The target is an immunoglobulin-like domain-containing protein from the Pseudomonas chlororaphis group.

Target sequence: TVSLTATPSVAEGGTVVYTASVTAPVTGSPVVVTLSNGQTITIPVGESSGSVNFTAPNDALAGGSSLSTTITKADGGNYEKLEVSDKPAETSVTDTPDTTTLSLSA

Starting binder, an antibody Fv numbered sequentially along VH and along VL: VH: EVQLQQSGPELVKPGASVKISCKASGYTFENYQMNWVKQSHGKSLEWIGDIFPYTGVTSYNQKFKARATLTVDKSSSTAYMELRSLTSEDSAVYYCVKALLENGYFTGMDVWGTGTTVTVSS VL: DIVMTQSPASLAVSLGQRATISCRASKSVSLAGKNFLHWYQQKPGQPPKLLIYLASKLHSGVPVRFSGSGSGTDFTLNIHPVEEEDVATYYCQHNKRDTSTFGSGTKLEIK

Structure prediction before any mutation:
């Protein structure tokens, strides 16, 4: 089973790191994990995890919101059928106190 | 405003291929999933597949996977759908369609292209 | 694959009354607390227009007389009050994970 975690909290415009993990090191071919936001993570042969960086766009994060990301699919490895976890990776986005930014976002 | 301008009508013979273009404007092309949808006259809508331009990742309806190829050119904000080995059942209107993005998920298909009519003549 | 079944295939409703359209999925379209089910309106000669996304969220510019409800496998689009401009075919669609399927459509007419 492939699982997904994320940086628990970032400020607006900050970098969220998504990490995909498997329970035992990958054999055969690399595992490519596709996320609900369209990003991909590669877990190389011999490794148990891989990561990708994501910079949150301003429009998606207005007002101290949160991001929720799931695994869409996973391919590769020495598996007949690779299962993915349904558990979303959650990131809290903290609002900036800079009022100048707010006046221009409309 | 968001617009998806598609290439013009195609008249082709059975066994041939077509490649339909979809030029996007009014939004950041690479940040939103692009879908392709078929509608035959008097019939329901069929999803062909989607592509996320930023990563190039595609997903396909199994019915079309062997004959369809979705690509993008990020520098021109243009998506393409190639459909090969055409038969009369492929005569339809084909739409490119942008999806909404909400909290890290692509959701409803909010902007539909102008449509491209493909006619496969015997 | 998730099959989307709409009912009824056609519906005639008096002006000012309620139209109720049903969409049933063969498997749950829920994931991570969200229902990946969307509703579209299509008038003749036009592309479809998004009405409702994520089962119940009203798309920008859509009148509040349109509403969606349901979860998991069973979903409903309501139009109340029905107006003349609502004559159209309505489609449901899911996009759970890496696949998407449309329902067969429901044609709404005024009687």
């Amino acid at each position: 089973t492939v699982s997904l975690t994320a940086t628990p909290s970032v400020a607006e415009g900050g970098t969220v790191v998504y990490t995909a993990s498997v329970t035992a090191p990958v054999t055969g071919s690399p595992v490519v994990v596709t996320l609900s936001n369209g990003q991909t993570i590669t877990i190389p042969v011999g490794e148990s995890s891989g990561s990708v960086n994501f910079t949150a766009p301003n429009d998606a994060l207005a007002g101290g919101s949160s991001l929720s990301t799931t695994i869409t699919k996973a391919d590769g490895g020495n598996y007949e059928k690779l299962e993915v976890s349904d558990k979303p990776a959650e990131t809290s986005v903290t609002d900036t106190p800079d009022t100048t930014t707010l006046s221009l976002s409309a | 405003e968001v617009q998806l301008q598609q290439s013009g009508p195609e008249l082709v013979k059975p066994g041939a291929s077509v490649k339909i273009s979809c030029k996007a404007s009014g939004y950041t092309f690479e940040n939103y999933q692009m879908n392709w949808v078929k509608q035959s006259h008097g019939k329901s809508l069929e999803w062909i597949g989607d592509i996320f331009p930023y990563t190039g990742v595609t997903s396909y309806n199994q019915k079309f996977k062997a004959r369809a190829t979705l690509t993008v050119d990020k520098s021109s904000s243009t998506a393409y759908m190639e459909l090969r080995s055409l038969t009369s059942e492929d005569s339809a209107v084909y739409y490119c369609v942008k999806a909404l993005l909400e909290n890290g998920y692509f959701t409803g298909m909010d902007v539909w292209g102008t449509g491209t009519t493909v006619t496969v003549s015997s | 694959d998730i099959v989307m079944t709409q009912s009824p295939a056609s519906l005639a409703v008096s002006l000012g009354q309620r139209a109720t359209i049903s969409c049933r999925a063969s498997k749950s379209v829920s994931l991570a607390g969200k229902n990946f089910l969307h509703w579209y309106q299509q008038k003749p000669g036009q592309p479809p227009k998004l009405l409702i996304y994520l089962a119940s969220k009203l798309h920008s510019g859509v009148p509040v007389r349109f509403s969606g409800s349901g979860s998991g496998t069973d979903f409903t689009l309501n139009i109340h009050p029905v107006e003349e401009e609502d004559v159209a075919t309505y489609y449901c669609q899911h996009n759970k994970r890496d696949t998407s399927t449309f329902g067969s459509g429901t044609k709404l007419e005024i009687k």

Every structure and outcome below is computed by a prediction model; none has been tested at the bench.

## VL R97T

This variant replaces an arginine in CDR-L3 with threonine. In the starting design, which serves as the incumbent here, VL R97 forms a salt bridge with target D86. Threonine is shorter, polar and uncharged.

Should the binder carry R97T, its affinity for the target is predicted to fall sharply. The incumbent stays. The model no longer settles on a dependable placement for T97, so no replacement contact can be named. The likely reason is the lost positive charge, which leaves D86 without its partner.

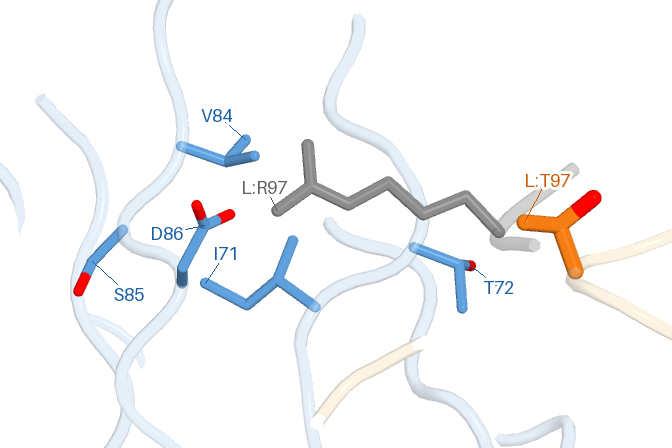
Close-up of VL R97T with target residues I71, T72, V84, S85 and D86; the old side chain is gray, the new one orange and the target's residues blue. Dashes in these pictures mark polar contacts in a single prediction; the text follows the consensus of the predictions, so the two can differ.

## VH Y105I

Tyrosine 105 lies in CDR-H3. It packs on target S36, S68 and T70, and it hydrogen-bonds to S68 through both that residue's side chain and its backbone. The substitution is isoleucine, a branched hydrocarbon side chain.

In simulations of the complex with the target, the Y105I variant is predicted to bind far less favorably than the incumbent, which is retained. The modelled pose around I105 is too uncertain to read contacts from. A plausible cause is that isoleucine cannot hydrogen-bond through its side chain, in a patch of the target lined with serine and threonine.

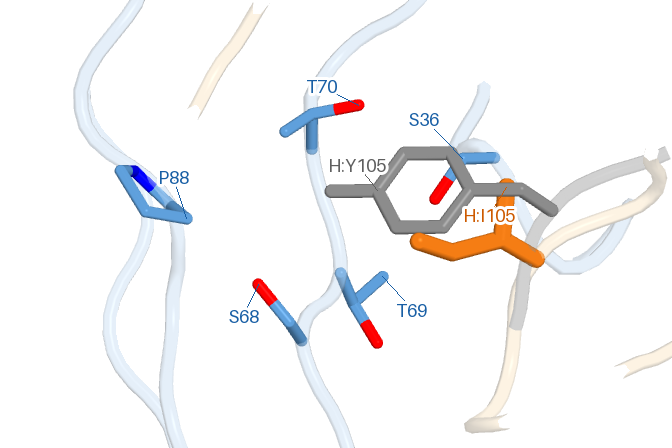
Close-up of VH Y105I with target residues S36, S68, T69, T70 and P88.

## VL D98G

Next to R97 in CDR-L3, VL D98 packs on target K73. Glycine removes the side chain altogether, and the acidic group with it.

Once D98G is introduced, the interaction between this binder and the target is predicted to weaken, plainly though not drastically. The incumbent remains in place. G98 only grazes target T72, and the contact with K73 is gone. The loss probably reflects the missing negative charge beside a positively charged lysine.

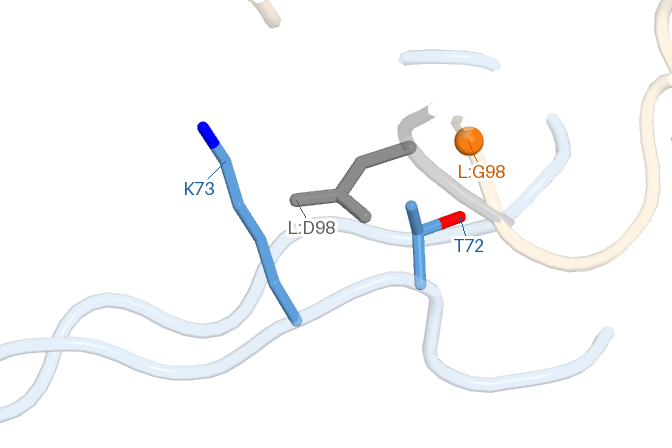
Close-up of VL D98G with target residues T72 and K73.

## VL D98F

The same aspartate, still packed on target K73 in the incumbent, now becomes phenylalanine. This substitution also removes the acid, but it puts a large aromatic ring in its place.

The predicted interface for D98F against the target is likely far worse than that of the incumbent, which carries forward unchanged. The model finds no reliable position for F98. As with glycine, the negative charge near K73 is lost, and here the added bulk may make matters worse.

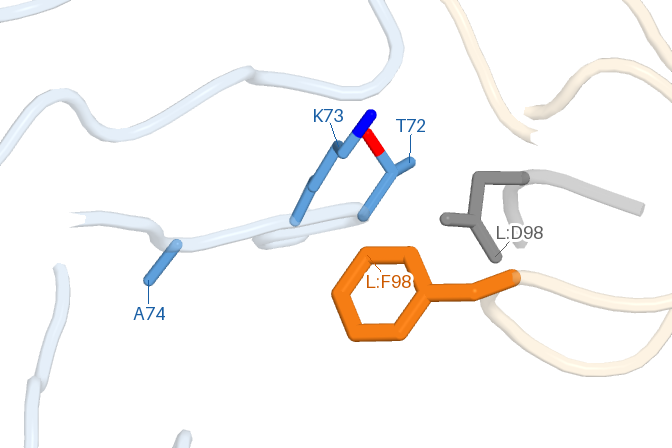
Close-up of VL D98F with target residues T72, K73 and A74.

## VH F52N

Phenylalanine 52 in CDR-H2 packs on target G38, a residue with no side chain of its own. Asparagine is smaller and polar, and it has no ring.

Should the binder carry F52N, its affinity for the target is predicted to fall steeply. The incumbent keeps its phenylalanine. Nothing definite can be said about what N52 touches, because its modelled placement is not trustworthy. The inference is that G38 offers a surface suited to a broad aromatic ring, which asparagine cannot supply.

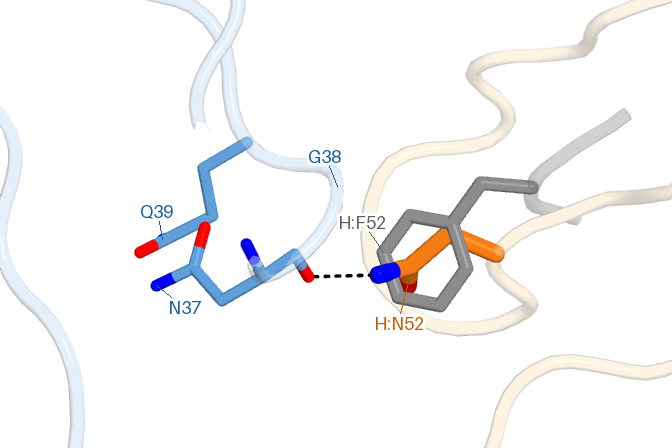
Close-up of VH F52N with target residues N37, G38 and Q39.

## VL R97Q

Here VL R97, the salt-bridge partner of target D86, becomes glutamine. Glutamine is longer than threonine and can still hydrogen-bond, but it carries no charge.

In simulations of the complex with the target, the R97Q variant is predicted to bind far less favorably than the incumbent, and the arginine is kept. The model gives no firm location for Q97. Length and polarity do not appear to make up for the missing positive charge opposite D86.

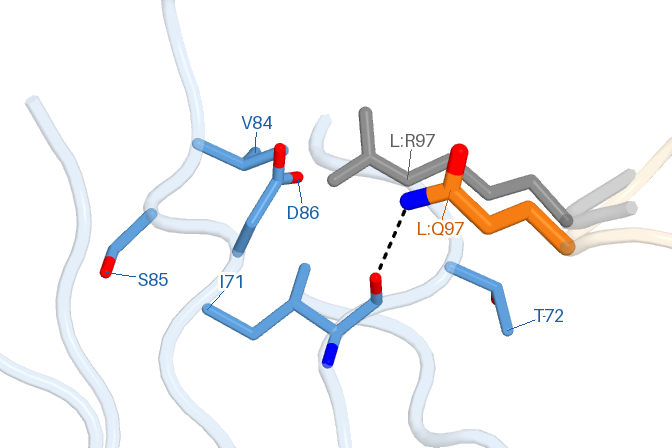
Close-up of VL R97Q with target residues I71, T72, V84, S85 and D86.

## VL R97L

Leucine at the same CDR-L3 position is a different kind of replacement: greasy, uncharged and unable to hydrogen-bond through its side chain. The residue it displaces is again the arginine bridged to target D86.

Once R97L is introduced, the interaction between this binder and the target is expected to weaken severely. The incumbent is unchanged. L97 has no well-defined position in the model. Leucine, too, lacks the charge that D86 would attract, and that is the simplest explanation.

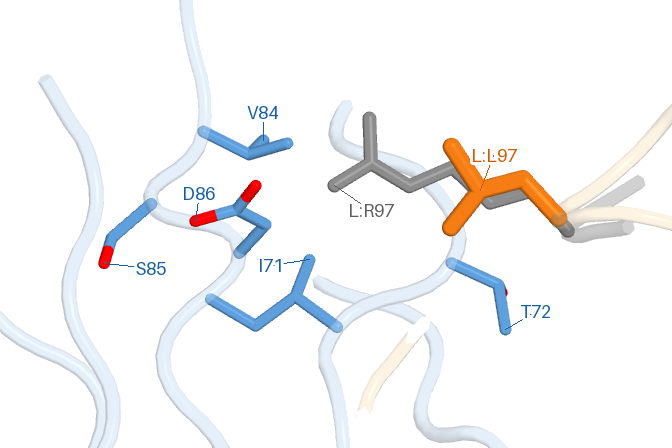
Close-up of VL R97L with target residues I71, T72, V84, S85 and D86.

## VL A32L

Alanine 32 sits in CDR-L1 and packs its small methyl group on target P88. Leucine keeps the hydrophobic character but is considerably larger.

The predicted interface for A32L against the target is likely far worse than that of the incumbent, which holds its place. The model does not commit to a pose for L32. Since both residues are hydrophobic, size is the probable culprit: the space beside P88 may have no room for the longer side chain.

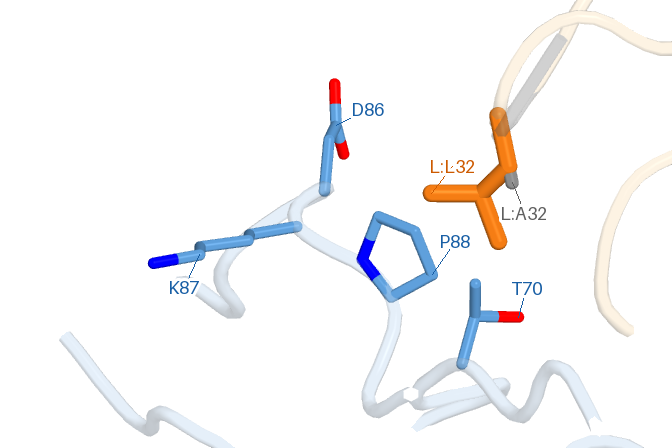
Close-up of VL A32L, the variant laid onto the earlier design's pose, with target residues T70, D86, K87 and P88.

## VL D98Q

VL D98, the neighbor of target K73, is replaced this time by glutamine. The new side chain is polar and somewhat longer, but neutral.

Should the binder carry D98Q, its affinity for the target is predicted to drop heavily. The aspartate stays in the incumbent. Q98 cannot be placed with confidence, so its contacts remain unknown. Polarity alone seems insufficient here, which again points to the negative charge as what matters near K73.

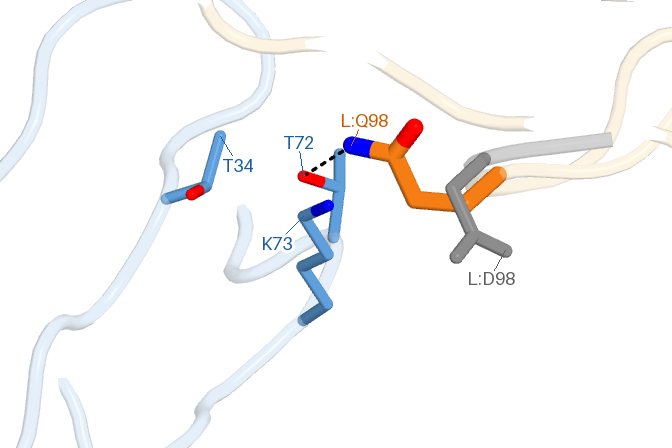
Close-up of VL D98Q with target residues T34, T72 and K73.

## VH Y105Q

This variant is again at tyrosine 105 in CDR-H3, with its packing on target S36, S68 and T70 and its hydrogen bonds to S68. Glutamine gives up the aromatic ring but keeps the ability to hydrogen-bond.

In simulations of the complex with the target, the Y105Q variant is predicted to bind about as favorably as the incumbent, which is retained in the absence of a gain. Q105 hydrogen-bonds to S36 and T70 and to the backbone of S68. These polar contacts probably compensate for the lost packing of the ring.

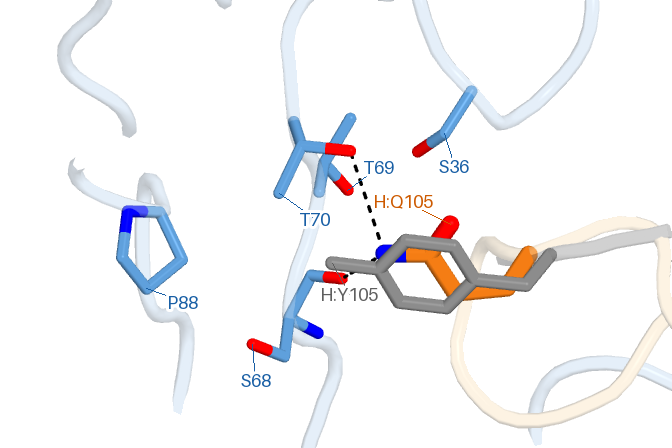
Close-up of VH Y105Q with target residues S36, S68, T69, T70 and P88.

## VH V57R

Valine 57 in CDR-H2 makes only glancing contact with target T34, G38, T40 and K73. Arginine is much longer and positively charged.

Once V57R is introduced, the interaction between this binder and the target is predicted to weaken greatly. The incumbent keeps V57. No dependable contacts emerge for R57. Arginine's bulk, its charge close to the like-charged K73, or both may be to blame; this one variant cannot separate them.

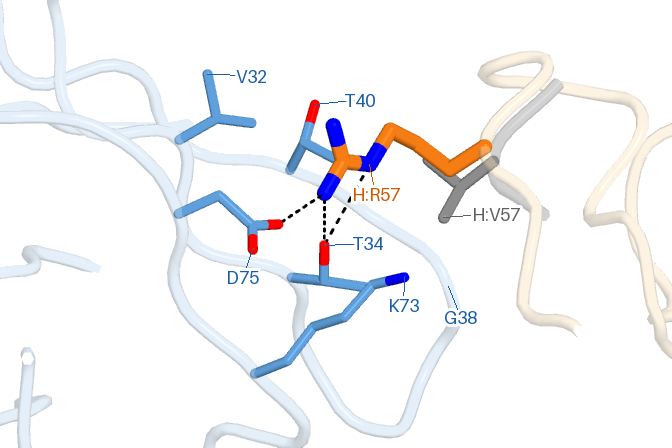
Close-up of VH V57R with target residues V32, T34, G38, T40, K73 and D75.

## VL H59E

Histidine 59 belongs to CDR-L2 and has no steady contact with the target. Glutamate swaps its ring for an acidic chain.

The predicted interface for H59E against the target is likely about equal to that of the incumbent, so the histidine remains. E59 makes no lasting contact either. A residue this detached from the target probably has little direct influence on it, even when its charge changes.

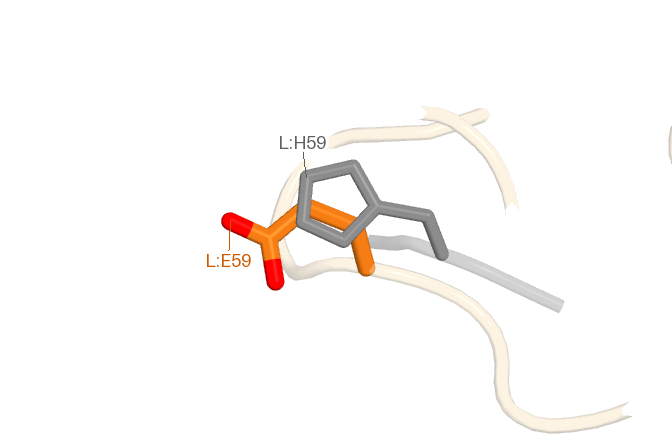
Close-up of VL H59E; no target residue is close enough to be drawn.

## VH F52L

The CDR-H2 phenylalanine that packs on target G38 now becomes leucine. Unlike asparagine, leucine is hydrophobic, but it is not aromatic.

Should the binder carry F52L, its affinity for the target is predicted to fall a long way, and the incumbent is not displaced. L52 has no credible placement in the model. Hydrophobic character by itself appears not to be enough, which fits the idea that the flat ring is what suits G38.

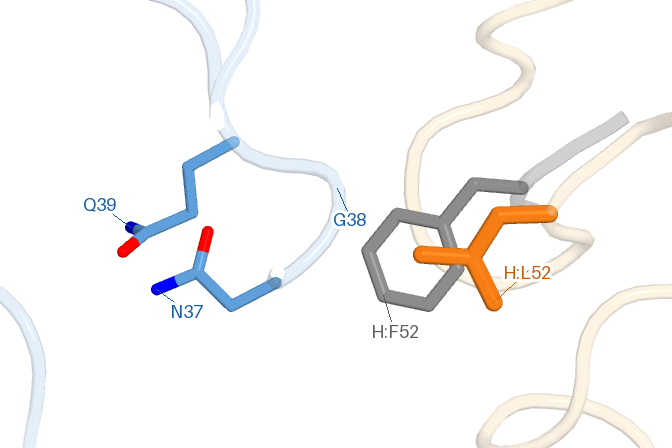
Close-up of VH F52L with target residues N37, G38 and Q39.

## VH Y105H

At tyrosine 105, which packs on target S36, S68 and T70 and hydrogen-bonds to S68, the substitution is histidine. It is a smaller ring that is also polar.

In simulations of the complex with the target, the Y105H variant is predicted to bind more favorably than the incumbent and takes over that role. H105 packs on S36 and T70 and hydrogen-bonds to the backbone of S68. Nearby, VH N103 gains a hydrogen bond to the backbone of S66, and VL L31 packs on T70. Histidine may do well because it combines a compact ring with hydrogen-bonding ability.

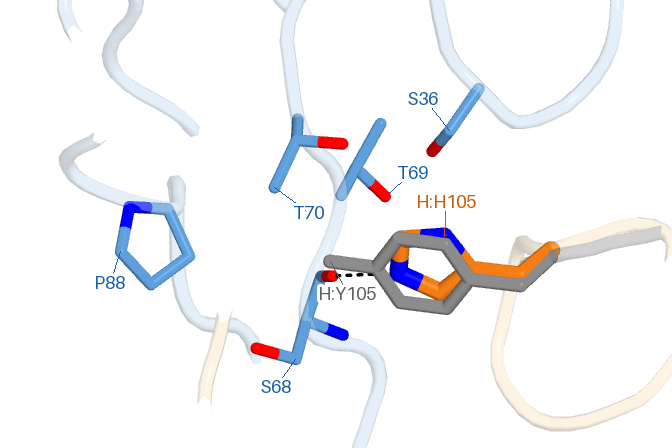
Close-up of VH Y105H with target residues S36, S68, T69, T70 and P88.

## VL S100A

The incumbent now carries H105. Serine 100, in CDR-L3, has no steady contact with the target, and alanine merely removes its hydroxyl group.

Once S100A is introduced, the interaction between this binder and the target is predicted to persist essentially unaltered. The serine stays. A100 is equally remote from the target, so a small change there has no evident way to matter.

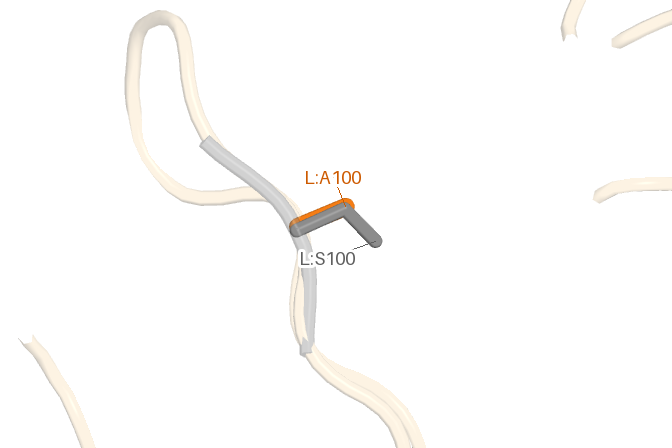
Close-up of VL S100A; no target residue is close enough to be drawn.

## VH Y54E

Tyrosine 54 in CDR-H2 packs on target Q39 in the starting design, but in the incumbent it does little more than brush against it. Glutamate exchanges the ring for a flexible, negatively charged chain.

The predicted interface for Y54E against the target is likely better than that of the incumbent, and E54 is carried forward alongside H105. The glutamate hydrogen-bonds to Q39. A definite polar contact in place of a loose aromatic one is the probable source of the gain.

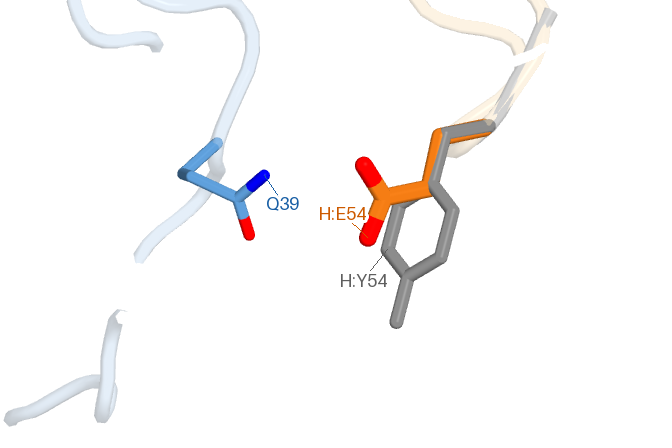
Close-up of VH Y54E with target residue Q39.

## VH G104N

Glycine 104 in CDR-H3 meets the target through its backbone alone, with hydrogen bonds to S36 and to the backbone of N37. Asparagine adds a polar side chain at this point.

Should the binder carry G104N, its affinity for the target is predicted to rise. The incumbent now holds E54, N104 and H105. Both backbone interactions survive, while the new side chain hydrogen-bonds to Y18 and T69 and packs on N37 and F54. Neighboring contacts shift as well. H105 gains a hydrogen bond to S36. N103 gives up its bond to the S66 backbone and a backbone-to-backbone bond with S68, but it packs on L67 and its side chain now bonds to the S68 backbone. The extra polar reach of asparagine likely drives the improvement.

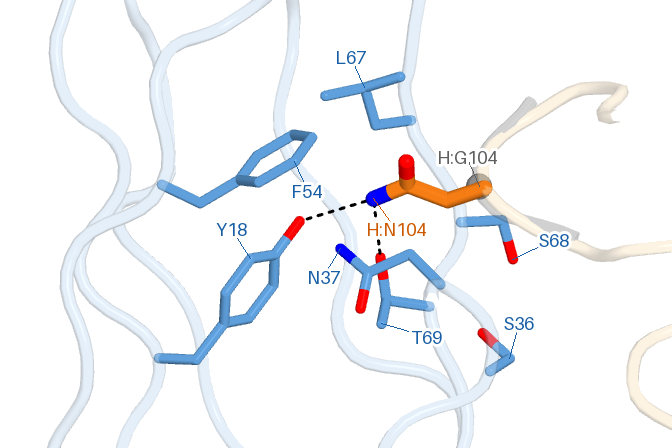
Close-up of VH G104N with target residues Y18, S36, N37, F54, L67, S68 and T69.

## VH H105S

In the incumbent, H105 hydrogen-bonds to target S36, T70 and the backbone of S68, and packs on S36 and T69. Serine is far smaller, though still polar.

In simulations of the complex with the target, the H105S variant is predicted to bind about as favorably as the incumbent, which keeps its histidine. S105 retains only the hydrogen bond to S36, and N103 stops packing on L67. In exchange, the backbone of VH F106 bonds to that of S36, and VL K34 hydrogen-bonds to the backbone of S68. These gains may offset what is lost.

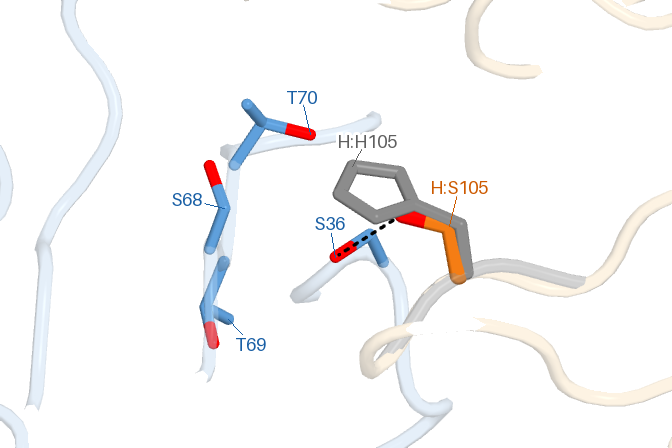
Close-up of VH H105S with target residues S36, S68, T69 and T70.

The best design overall is therefore the one carrying Y54E/G104N/Y105H in VH, with VL as it began. It is predicted to be far better than the starting design.

Final binder: VH: EVQLQQSGPELVKPGASVKISCKASGYTFENYQMNWVKQSHGKSLEWIGDIFPETGVTSYNQKFKARATLTVDKSSSTAYMELRSLTSEDSAVYYCVKALLENNHFTGMDVWGTGTTVTVSS VL: DIVMTQSPASLAVSLGQRATISCRASKSVSLAGKNFLHWYQQKPGQPPKLLIYLASKLHSGVPVRFSGSGSGTDFTLNIHPVEEEDVATYYCQHNKRDTSTFGSGTKLEIK

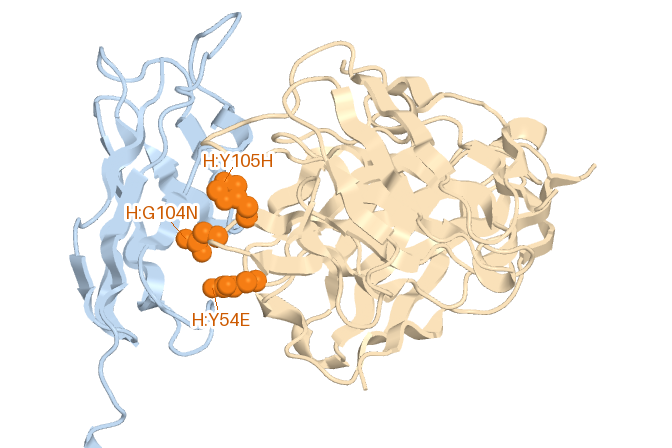
The whole final complex, with the target pale blue, the binder pale orange and the side chains that differ from the start shown as orange spheres.

## What this target wants from a binder

The predictions favor matching charge on the light chain. VL 97 appears to need a positive charge for target D86, since threonine, glutamine and leucine all fail to replace arginine. VL 98 appears to need a negative charge near K73; glycine costs less than phenylalanine or glutamine, but no neutral residue tried there keeps pace with aspartate. VL 32 should stay small beside P88, as leucine is predicted to be costly.

On the heavy chain, position 52 calls for an aromatic ring against G38, because neither the polar nor the greasy substitute holds up. Position 54 favors glutamate, which can hydrogen-bond to Q39. Position 57 is best left as valine; a long, positive arginine is to be avoided there. In CDR-H3, asparagine at 104 adds side-chain contacts to the backbone ones already present.

Position 105 faces serines and threonines and wants a side chain that can hydrogen-bond. Histidine is predicted to improve on tyrosine, glutamine to match tyrosine, and serine to match histidine in the later design, whereas isoleucine fares badly. Polarity therefore seems to matter more than a ring.

Residues without steady target contact, such as VL 59 and VL 100, offer little leverage in the substitutions tried. The predictions favor spending changes where the binder already meets the target: adding polar contacts in the heavy-chain loops, while preserving the light chain's charges and the ring at VH 52.